The target is a TetR-like C-terminal domain-containing protein from Bacillota, and the sequence used may be a single domain of it. Its site is a mostly helical surface of hydrophobic side chains and glycines, interspersed with charged residues.

Target sequence: MLASKGAPYLGNHFIELVTYKLEDEVNVAEGVNSGLRKDAVKQFFGQAIVGLIEWWFINGMPFSPEVLAEHLGILIGRNL

Starting design, an 88-residue minibinder with four helices: PPPPVSFMQKLAIVLRVMFDPVNEEIAKNPEARKKLAQARKKAAKKKNKNGKGGAHSIISLILELLMPILGIDDPEELIEFLEKLLDQ

All structures and binding outcomes here are computed predictions rather than measurements. Each round edits the best design so far, called the current lead, and is compared with it. Replaced residues always belong to the binder, and the residues they touch belong to the target.

## Round 1: P3V/L63K/E76P

Pro3, in the N-terminal loop, rests on target Gly77. Leu63 in helix 3 packs against Leu10 and Phe14, and Glu76 in helix 4 against Tyr9. The variant ranks lower. Its pose shifts: Val3 moves to Gly73 and Ile76, Pro76 only grazes Tyr9, and Lys63 loses Phe14. Putting a charge on a hydrophobic patch may be costly, though any of the replacements could contribute.

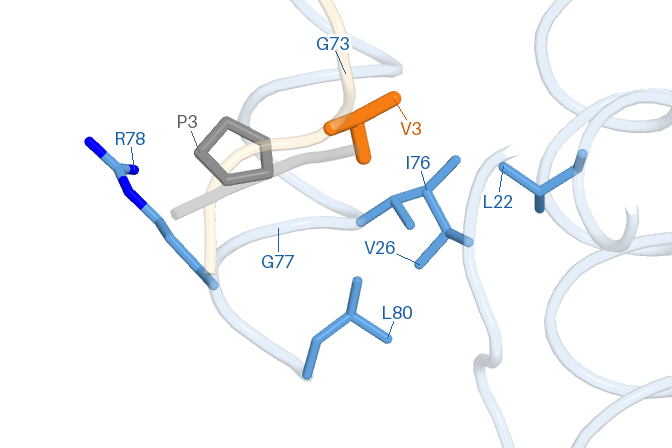
P3V near target Gly73, Ile76 and Gly77, with the old side chain gray, the new one orange and target residues blue. The close-ups each come from a single predicted structure, whose polar contacts are dashed; some don't hold up in repeat predictions, and the text doesn't count them.

## Round 2: A39Q/S57A/L63V

Ala39 in helix 2 has no steady contact, Ser57 brushes target Glu54, and Leu63 covers Leu10 and Phe14. Predicted affinity falls sharply, and the variant cannot be placed on the target with confidence. Valine may be too short for the patch, but its effect is not isolated.

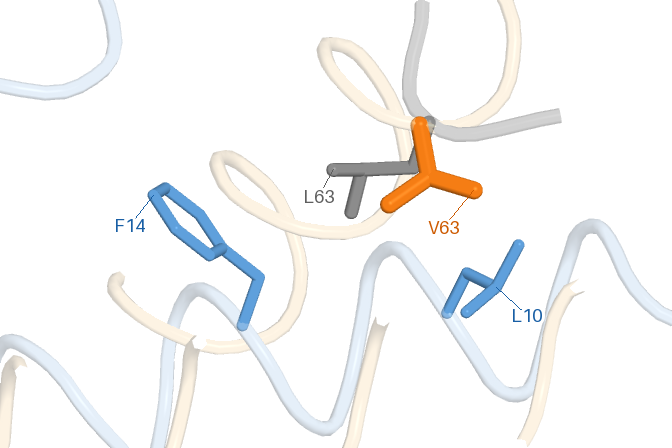
L63V, laid onto the current lead's pose, beside target Leu10 and Phe14.

## Round 3: A12M

Ala12 in helix 1 just reaches target Ala69. The replacement is inferior by the score. Met12 packs against Ala69 and Glu70, while binder Pro4 leaves target Glu25. The added contact brings no benefit, perhaps because a long, flexible side chain fits this spot poorly.

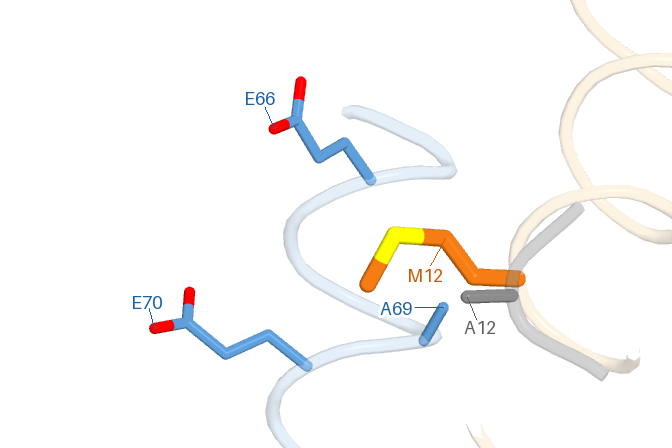
A12M with target Glu66, Ala69 and Glu70.

## Round 4: L36Y/I58A/I59M

Leu36 in helix 2 lies against target Phe57. In helix 3, Ile58 touches the target's Glu54, Phe57 and Ile58, while Ile59 packs against Phe14, Ile53 and Glu54 and hydrogen-bonds to Glu54 through its backbone. The combination ranks higher and becomes the current lead.

Tyr36 has no steady contact, and Ala58 retains only Glu54. Met59 keeps the isoleucine's contacts and adds Gly11 and Val50, and binder His56 gains a hydrogen bond to target Gln47. Methionine plausibly fills the space between target helices better, although the gain belongs to the replacements together.

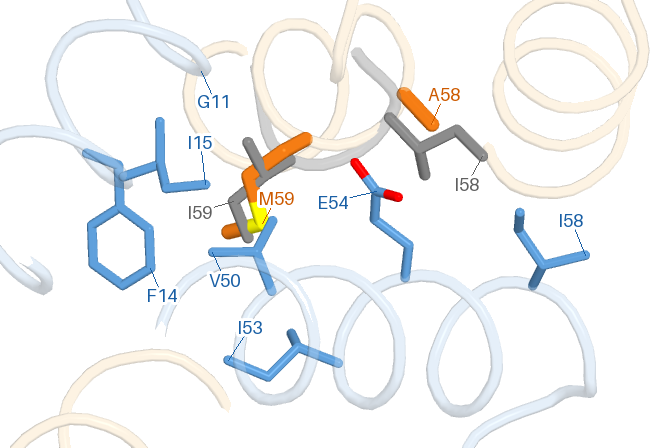
I59M and I58A with target Gly11, Phe14, Val50, Ile53 and Glu54.

## Round 5: S60T

Ser60 in helix 3 hydrogen-bonds to the backbone of target Ala7, Pro8 and Gly11 and rests on Pro8. The replacement is predicted to be tolerated, leaving the current lead in place. Thr60 keeps the Gly11 bond and packs against Pro8 and Leu10, so added packing may offset the lost bonds.

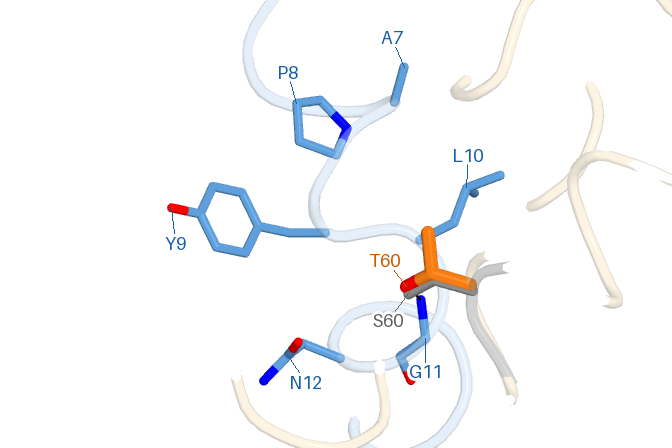
S60T beside target Ala7, Pro8, Leu10 and Gly11.

## Round 6: D20Y/L65V/L86H

Asp20 in helix 1 grazes target Pro65, Leu65 in helix 3 packs against Phe57, and Leu86 in helix 4 lies on Leu17 and Lys21. The set is predicted to be severely damaging, and no reliable binding arrangement emerges. Shortening one leucine and making another polar could weaken both the interface and the binder's fold.

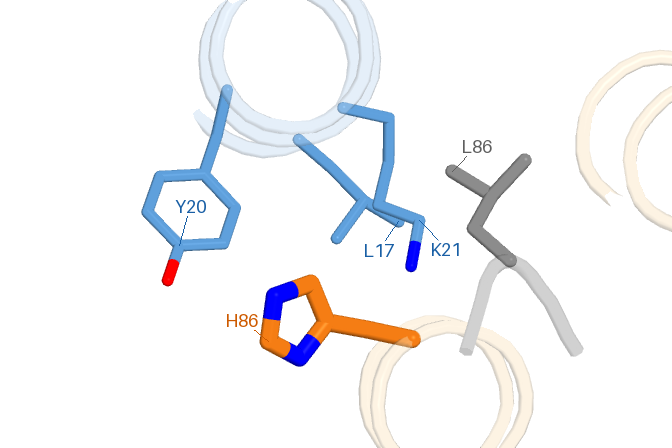
L86H with target Leu17, Tyr20 and Lys21.

## Round 7: E83T

Glu83 in helix 4 leans on target Leu17. The variant ranks about level with the current lead and is not kept. Thr83 makes the same contact, suggesting that the negative charge is dispensable.

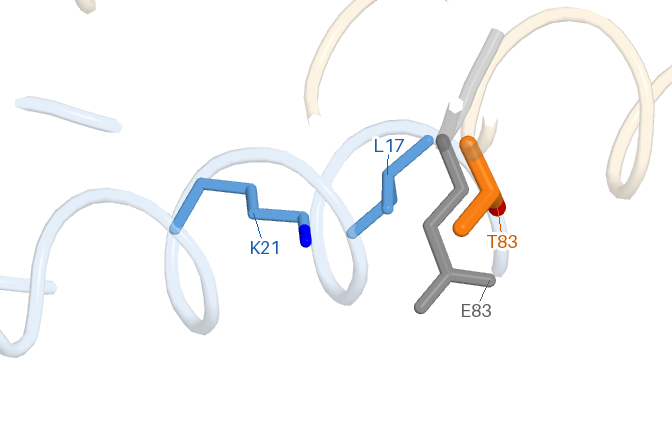
E83T with target Leu17 and Lys21.

## Round 8: A55L

Ala55, in the loop before helix 3, has only glancing contact with target Asn12. Predicted affinity is essentially unchanged, so alanine stays. Leu55 also just skims Asn12, apparently finding no pocket for its extra bulk.

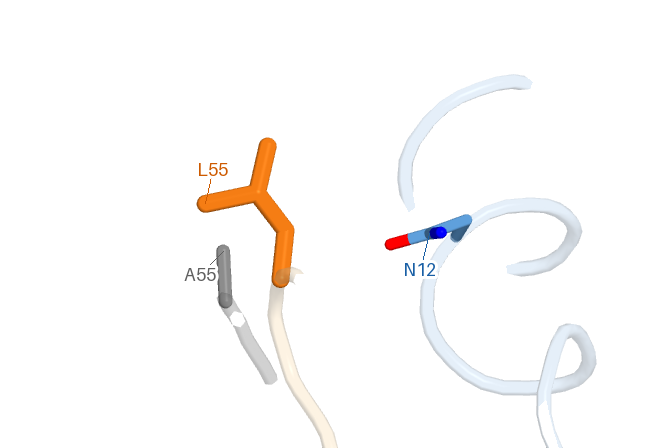
A55L beside target Asn12.

## Round 9: A44W

Ala44 in helix 2 lightly touches target Ile58. The replacement is predicted to be tolerated but is not carried forward. Trp44 packs against Ile58 more fully, yet much of its ring probably remains exposed.

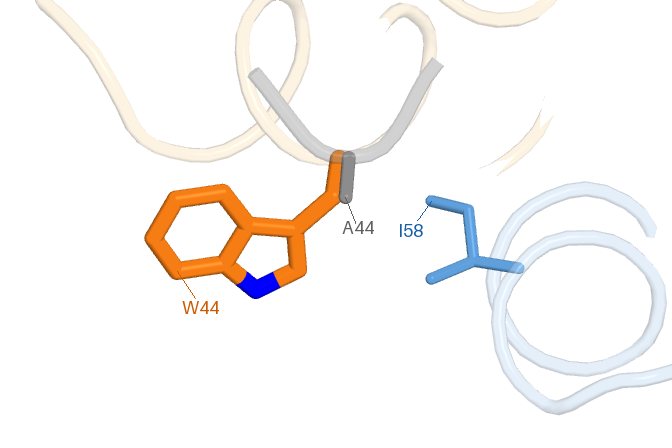
A44W beside target Ile58.

## Round 10: S60R/L65V/L86I

Ser60 bonds to the target backbone at Ala7, Pro8 and Gly11, Leu65 meets Phe57, and Leu86 meets Leu17 and Lys21. This variant ranks far lower. Val65 and Ile86 keep their partners, but Arg60 packs against Ala7 and Pro8 without hydrogen bonds, and binder Arg40 loses its bond to target Phe57. Those losses may explain the drop. L65V is also suspect, since it appears in round 6 too.

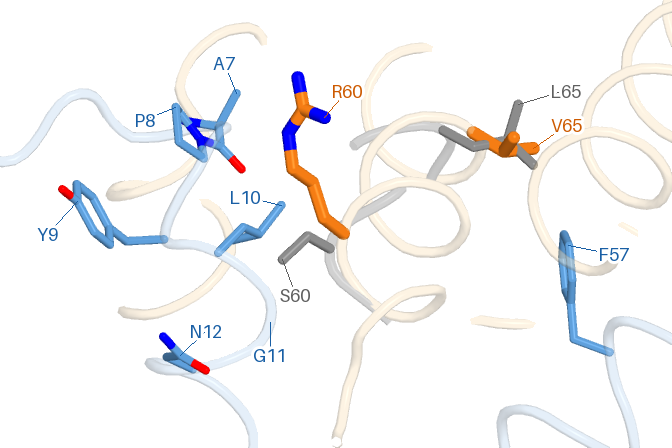
S60R and L65V with target Ala7, Pro8, Gly11 and Phe57.

## Round 11: F7S/R40H/E76M

Phe7 in helix 1 covers target Lys21, Leu22 and Glu25. Arg40 in helix 2 hydrogen-bonds to the Phe57 backbone and packs against Phe57, Ile58 and Gly60, while Glu76 now has no steady partner. Predicted affinity falls steeply.

Ser7 trades packing for hydrogen bonds to Lys21 and Glu25. His40 keeps the backbone bond but swaps Ile58 for Met61, and Met76 grazes His13. Losing the aromatic ring is a plausible cause, since exposed hydrogen bonds seldom make up for hydrophobic burial.

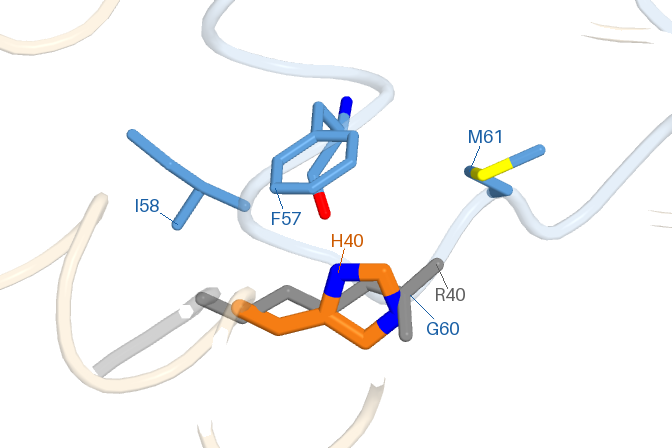
R40H with target Phe57, Ile58, Gly60 and Met61.

## Round 12: M59G

Met59 sits among target Gly11, Phe14, Val50, Ile53 and Glu54. The variant is far inferior by the score. Gly59 makes only faint contact with Gly11, Phe14 and Val50, and binder Arg40 lets go of target Phe57. This single replacement shows that the position matters: glycine probably leaves a cavity and may also loosen helix 3.

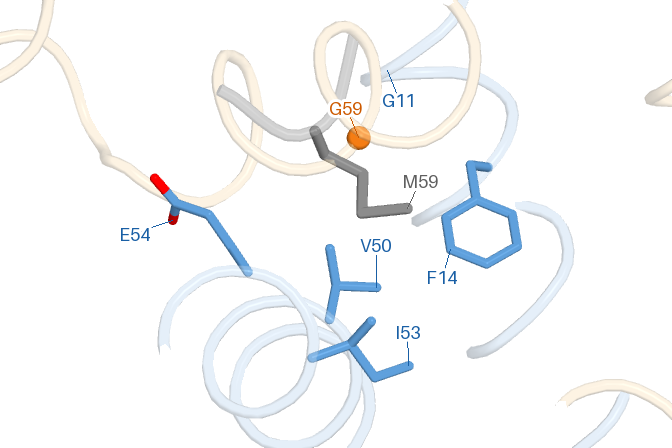
M59G among target Gly11, Phe14, Val50, Ile53 and Glu54.

## Round 13: A44T/I79L/E83M

Ala44 brushes target Ile58. In helix 4, Ile79 packs against Leu10 and His13, and Glu83 against Leu17. The variant ranks lower. Thr44 and Leu79 keep the same partners, while Met83 adds Tyr20 and Lys21, so the contacts do not explain the decline.

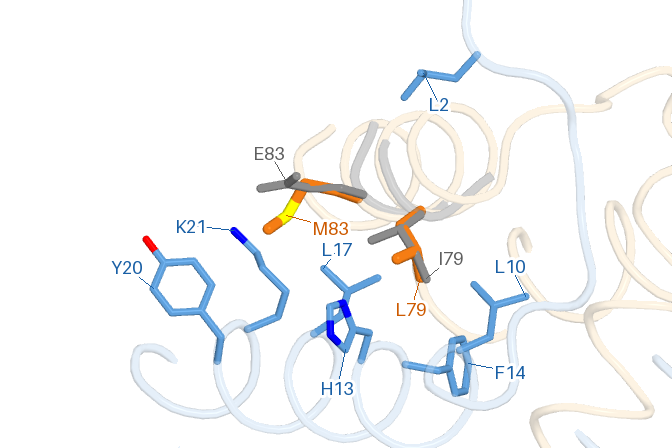
I79L and E83M with target Leu10, His13, Leu17, Tyr20 and Lys21.

## Round 14: R40E/L78F/L82K

Arg40 holds the backbone of target Phe57. In helix 4, Leu78 grazes Leu10 and Leu82 packs against Phe14. The combination is predicted to be highly damaging, with the binder's placement left uncertain. Glutamate cannot donate arginine's hydrogen bond, and lysine brings charge to a hydrophobic contact. Either could be responsible, as could crowding by Phe78.

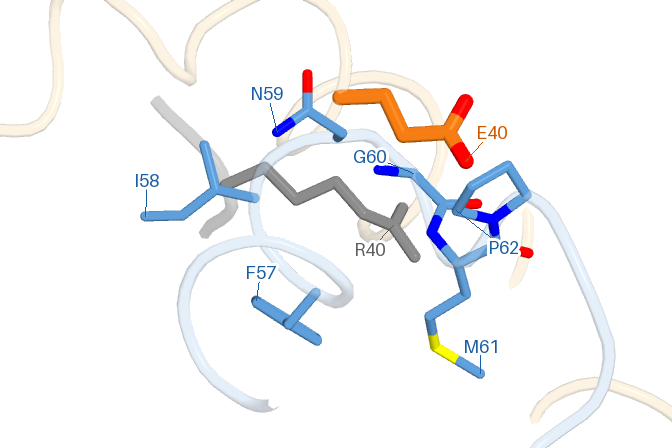
R40E, laid onto the current lead's pose, near target Phe57, Ile58 and Gly60.

## Round 15: E83D

Glu83 rests against target Leu17. Predicted affinity holds about steady, and the current lead stands. Asp83 keeps that contact and forms a salt bridge with Lys21, which is probably too exposed to add much.

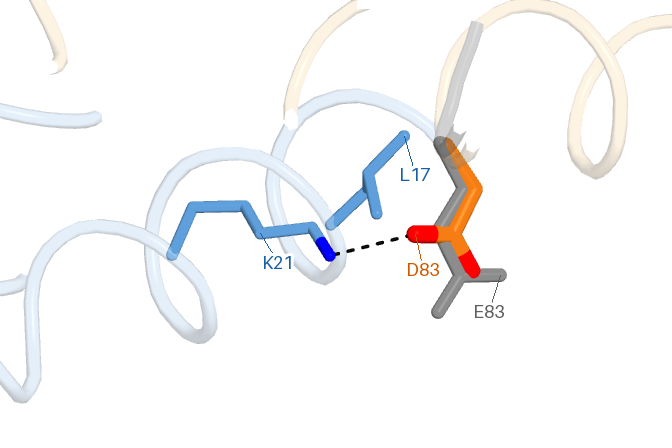
E83D with target Leu17 and Lys21.

## Round 16: F19S/A44V/L63M

Phe19 in helix 1 nestles among target Ile53, Trp56, Phe57, Met61 and Pro65. Ala44 skims Ile58, and Leu63 covers Leu10 and Phe14. The result is inferior by the score. Val44 and Met63 keep their partners, but Ser19 reaches only Trp56, and binder Arg40 loses its backbone bond to the target. Emptying the hydrophobic pocket is the likeliest cause, though it is not tested alone.

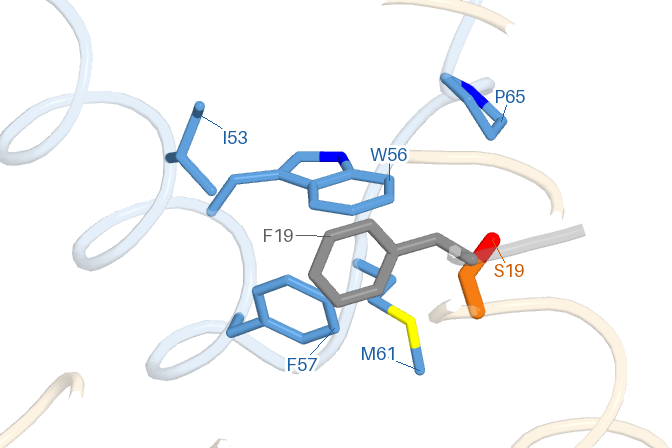
F19S with target Ile53, Trp56, Phe57, Met61 and Pro65.

## Round 17: L15I/K47L/P75R

Leu15 in helix 1 packs against target Ile53, Leu68 and Ala69. Lys47 in helix 2 touches Ile58 and forms a salt bridge with Glu54, and Pro75 in helix 4 meets Leu10. The variant ranks about the same and is set aside. Ile15 exchanges Leu68 for Pro65, Arg75 keeps Leu10, and Leu47 keeps only Ile58. The salt bridge seems dispensable, unless other changes compensate.

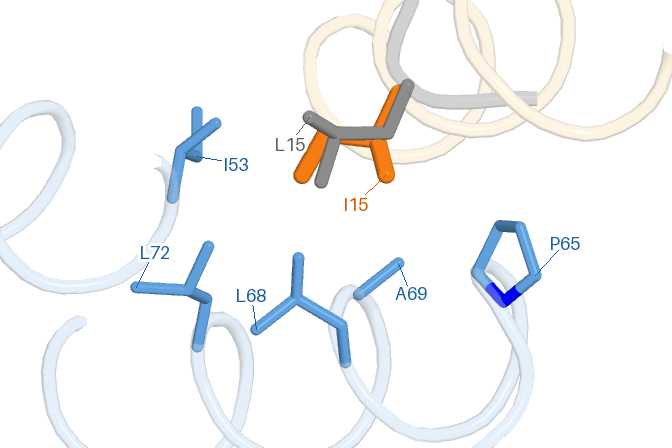
L15I with target Ile53, Pro65, Leu68 and Ala69.

## Round 18: A12L

Ala12 still makes only slight contact with target Ala69. The replacement is predicted to be advantageous and becomes the current lead. Leu12 packs against Pro65, Glu66 and Ala69, and binder Pro4 and Phe7 gain contacts, although Leu11 and Phe19 lose some. Branched leucine may suit this patch better than methionine, which reached toward Glu70 in round 3, albeit in an earlier design.

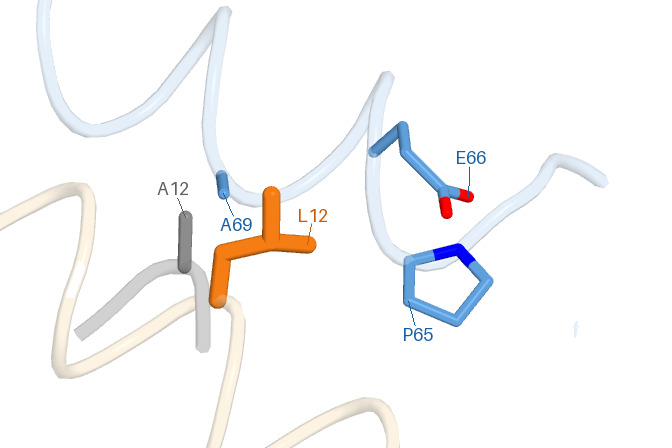
A12L with target Pro65, Glu66 and Ala69.

## The final design

The best design overall carries A12L/L36Y/I58A/I59M. It ranks far higher than the start, and its interface is predicted with confidence.

Final sequence: PPPPVSFMQKLLIVLRVMFDPVNEEIAKNPEARKKYAQARKKAAKKKNKNGKGGAHSAMSLILELLMPILGIDDPEELIEFLEKLLDQ

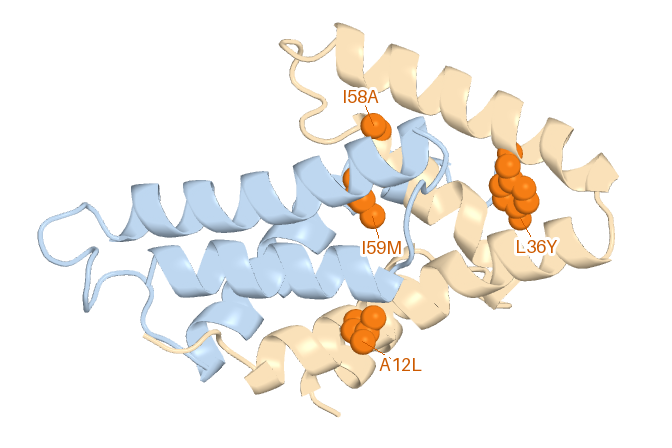
The final complex, with the target pale blue, the binder pale orange and side chains that differ from the start shown as orange spheres.

## What the target wants

The predictions favor well-fitted hydrophobic side chains. Single replacements give the clearest evidence: binder position 59 needs a substantial side chain such as methionine between target Phe14, Val50 and Ile53, and position 12 favors leucine against target Pro65, Glu66 and Ala69.

Combined replacements suggest, less firmly, keeping the binder's aromatic Phe7 against target Leu22 and Phe19 beside target Trp56. They also favor leucines at binder positions 63 and 82 over target Phe14, at 65 on Phe57 and at 86 on Leu17. The polar contacts that appear worth keeping are with the target backbone, from binder Arg40 to Phe57 and from serine or threonine at 60 to Gly11.

Extra bulk at binder position 44 or 55 and an added salt bridge at 83 bring no predicted gain. The changes to avoid are glycine at 59, methionine at 12 and, probably, small or charged residues on the hydrophobic patches.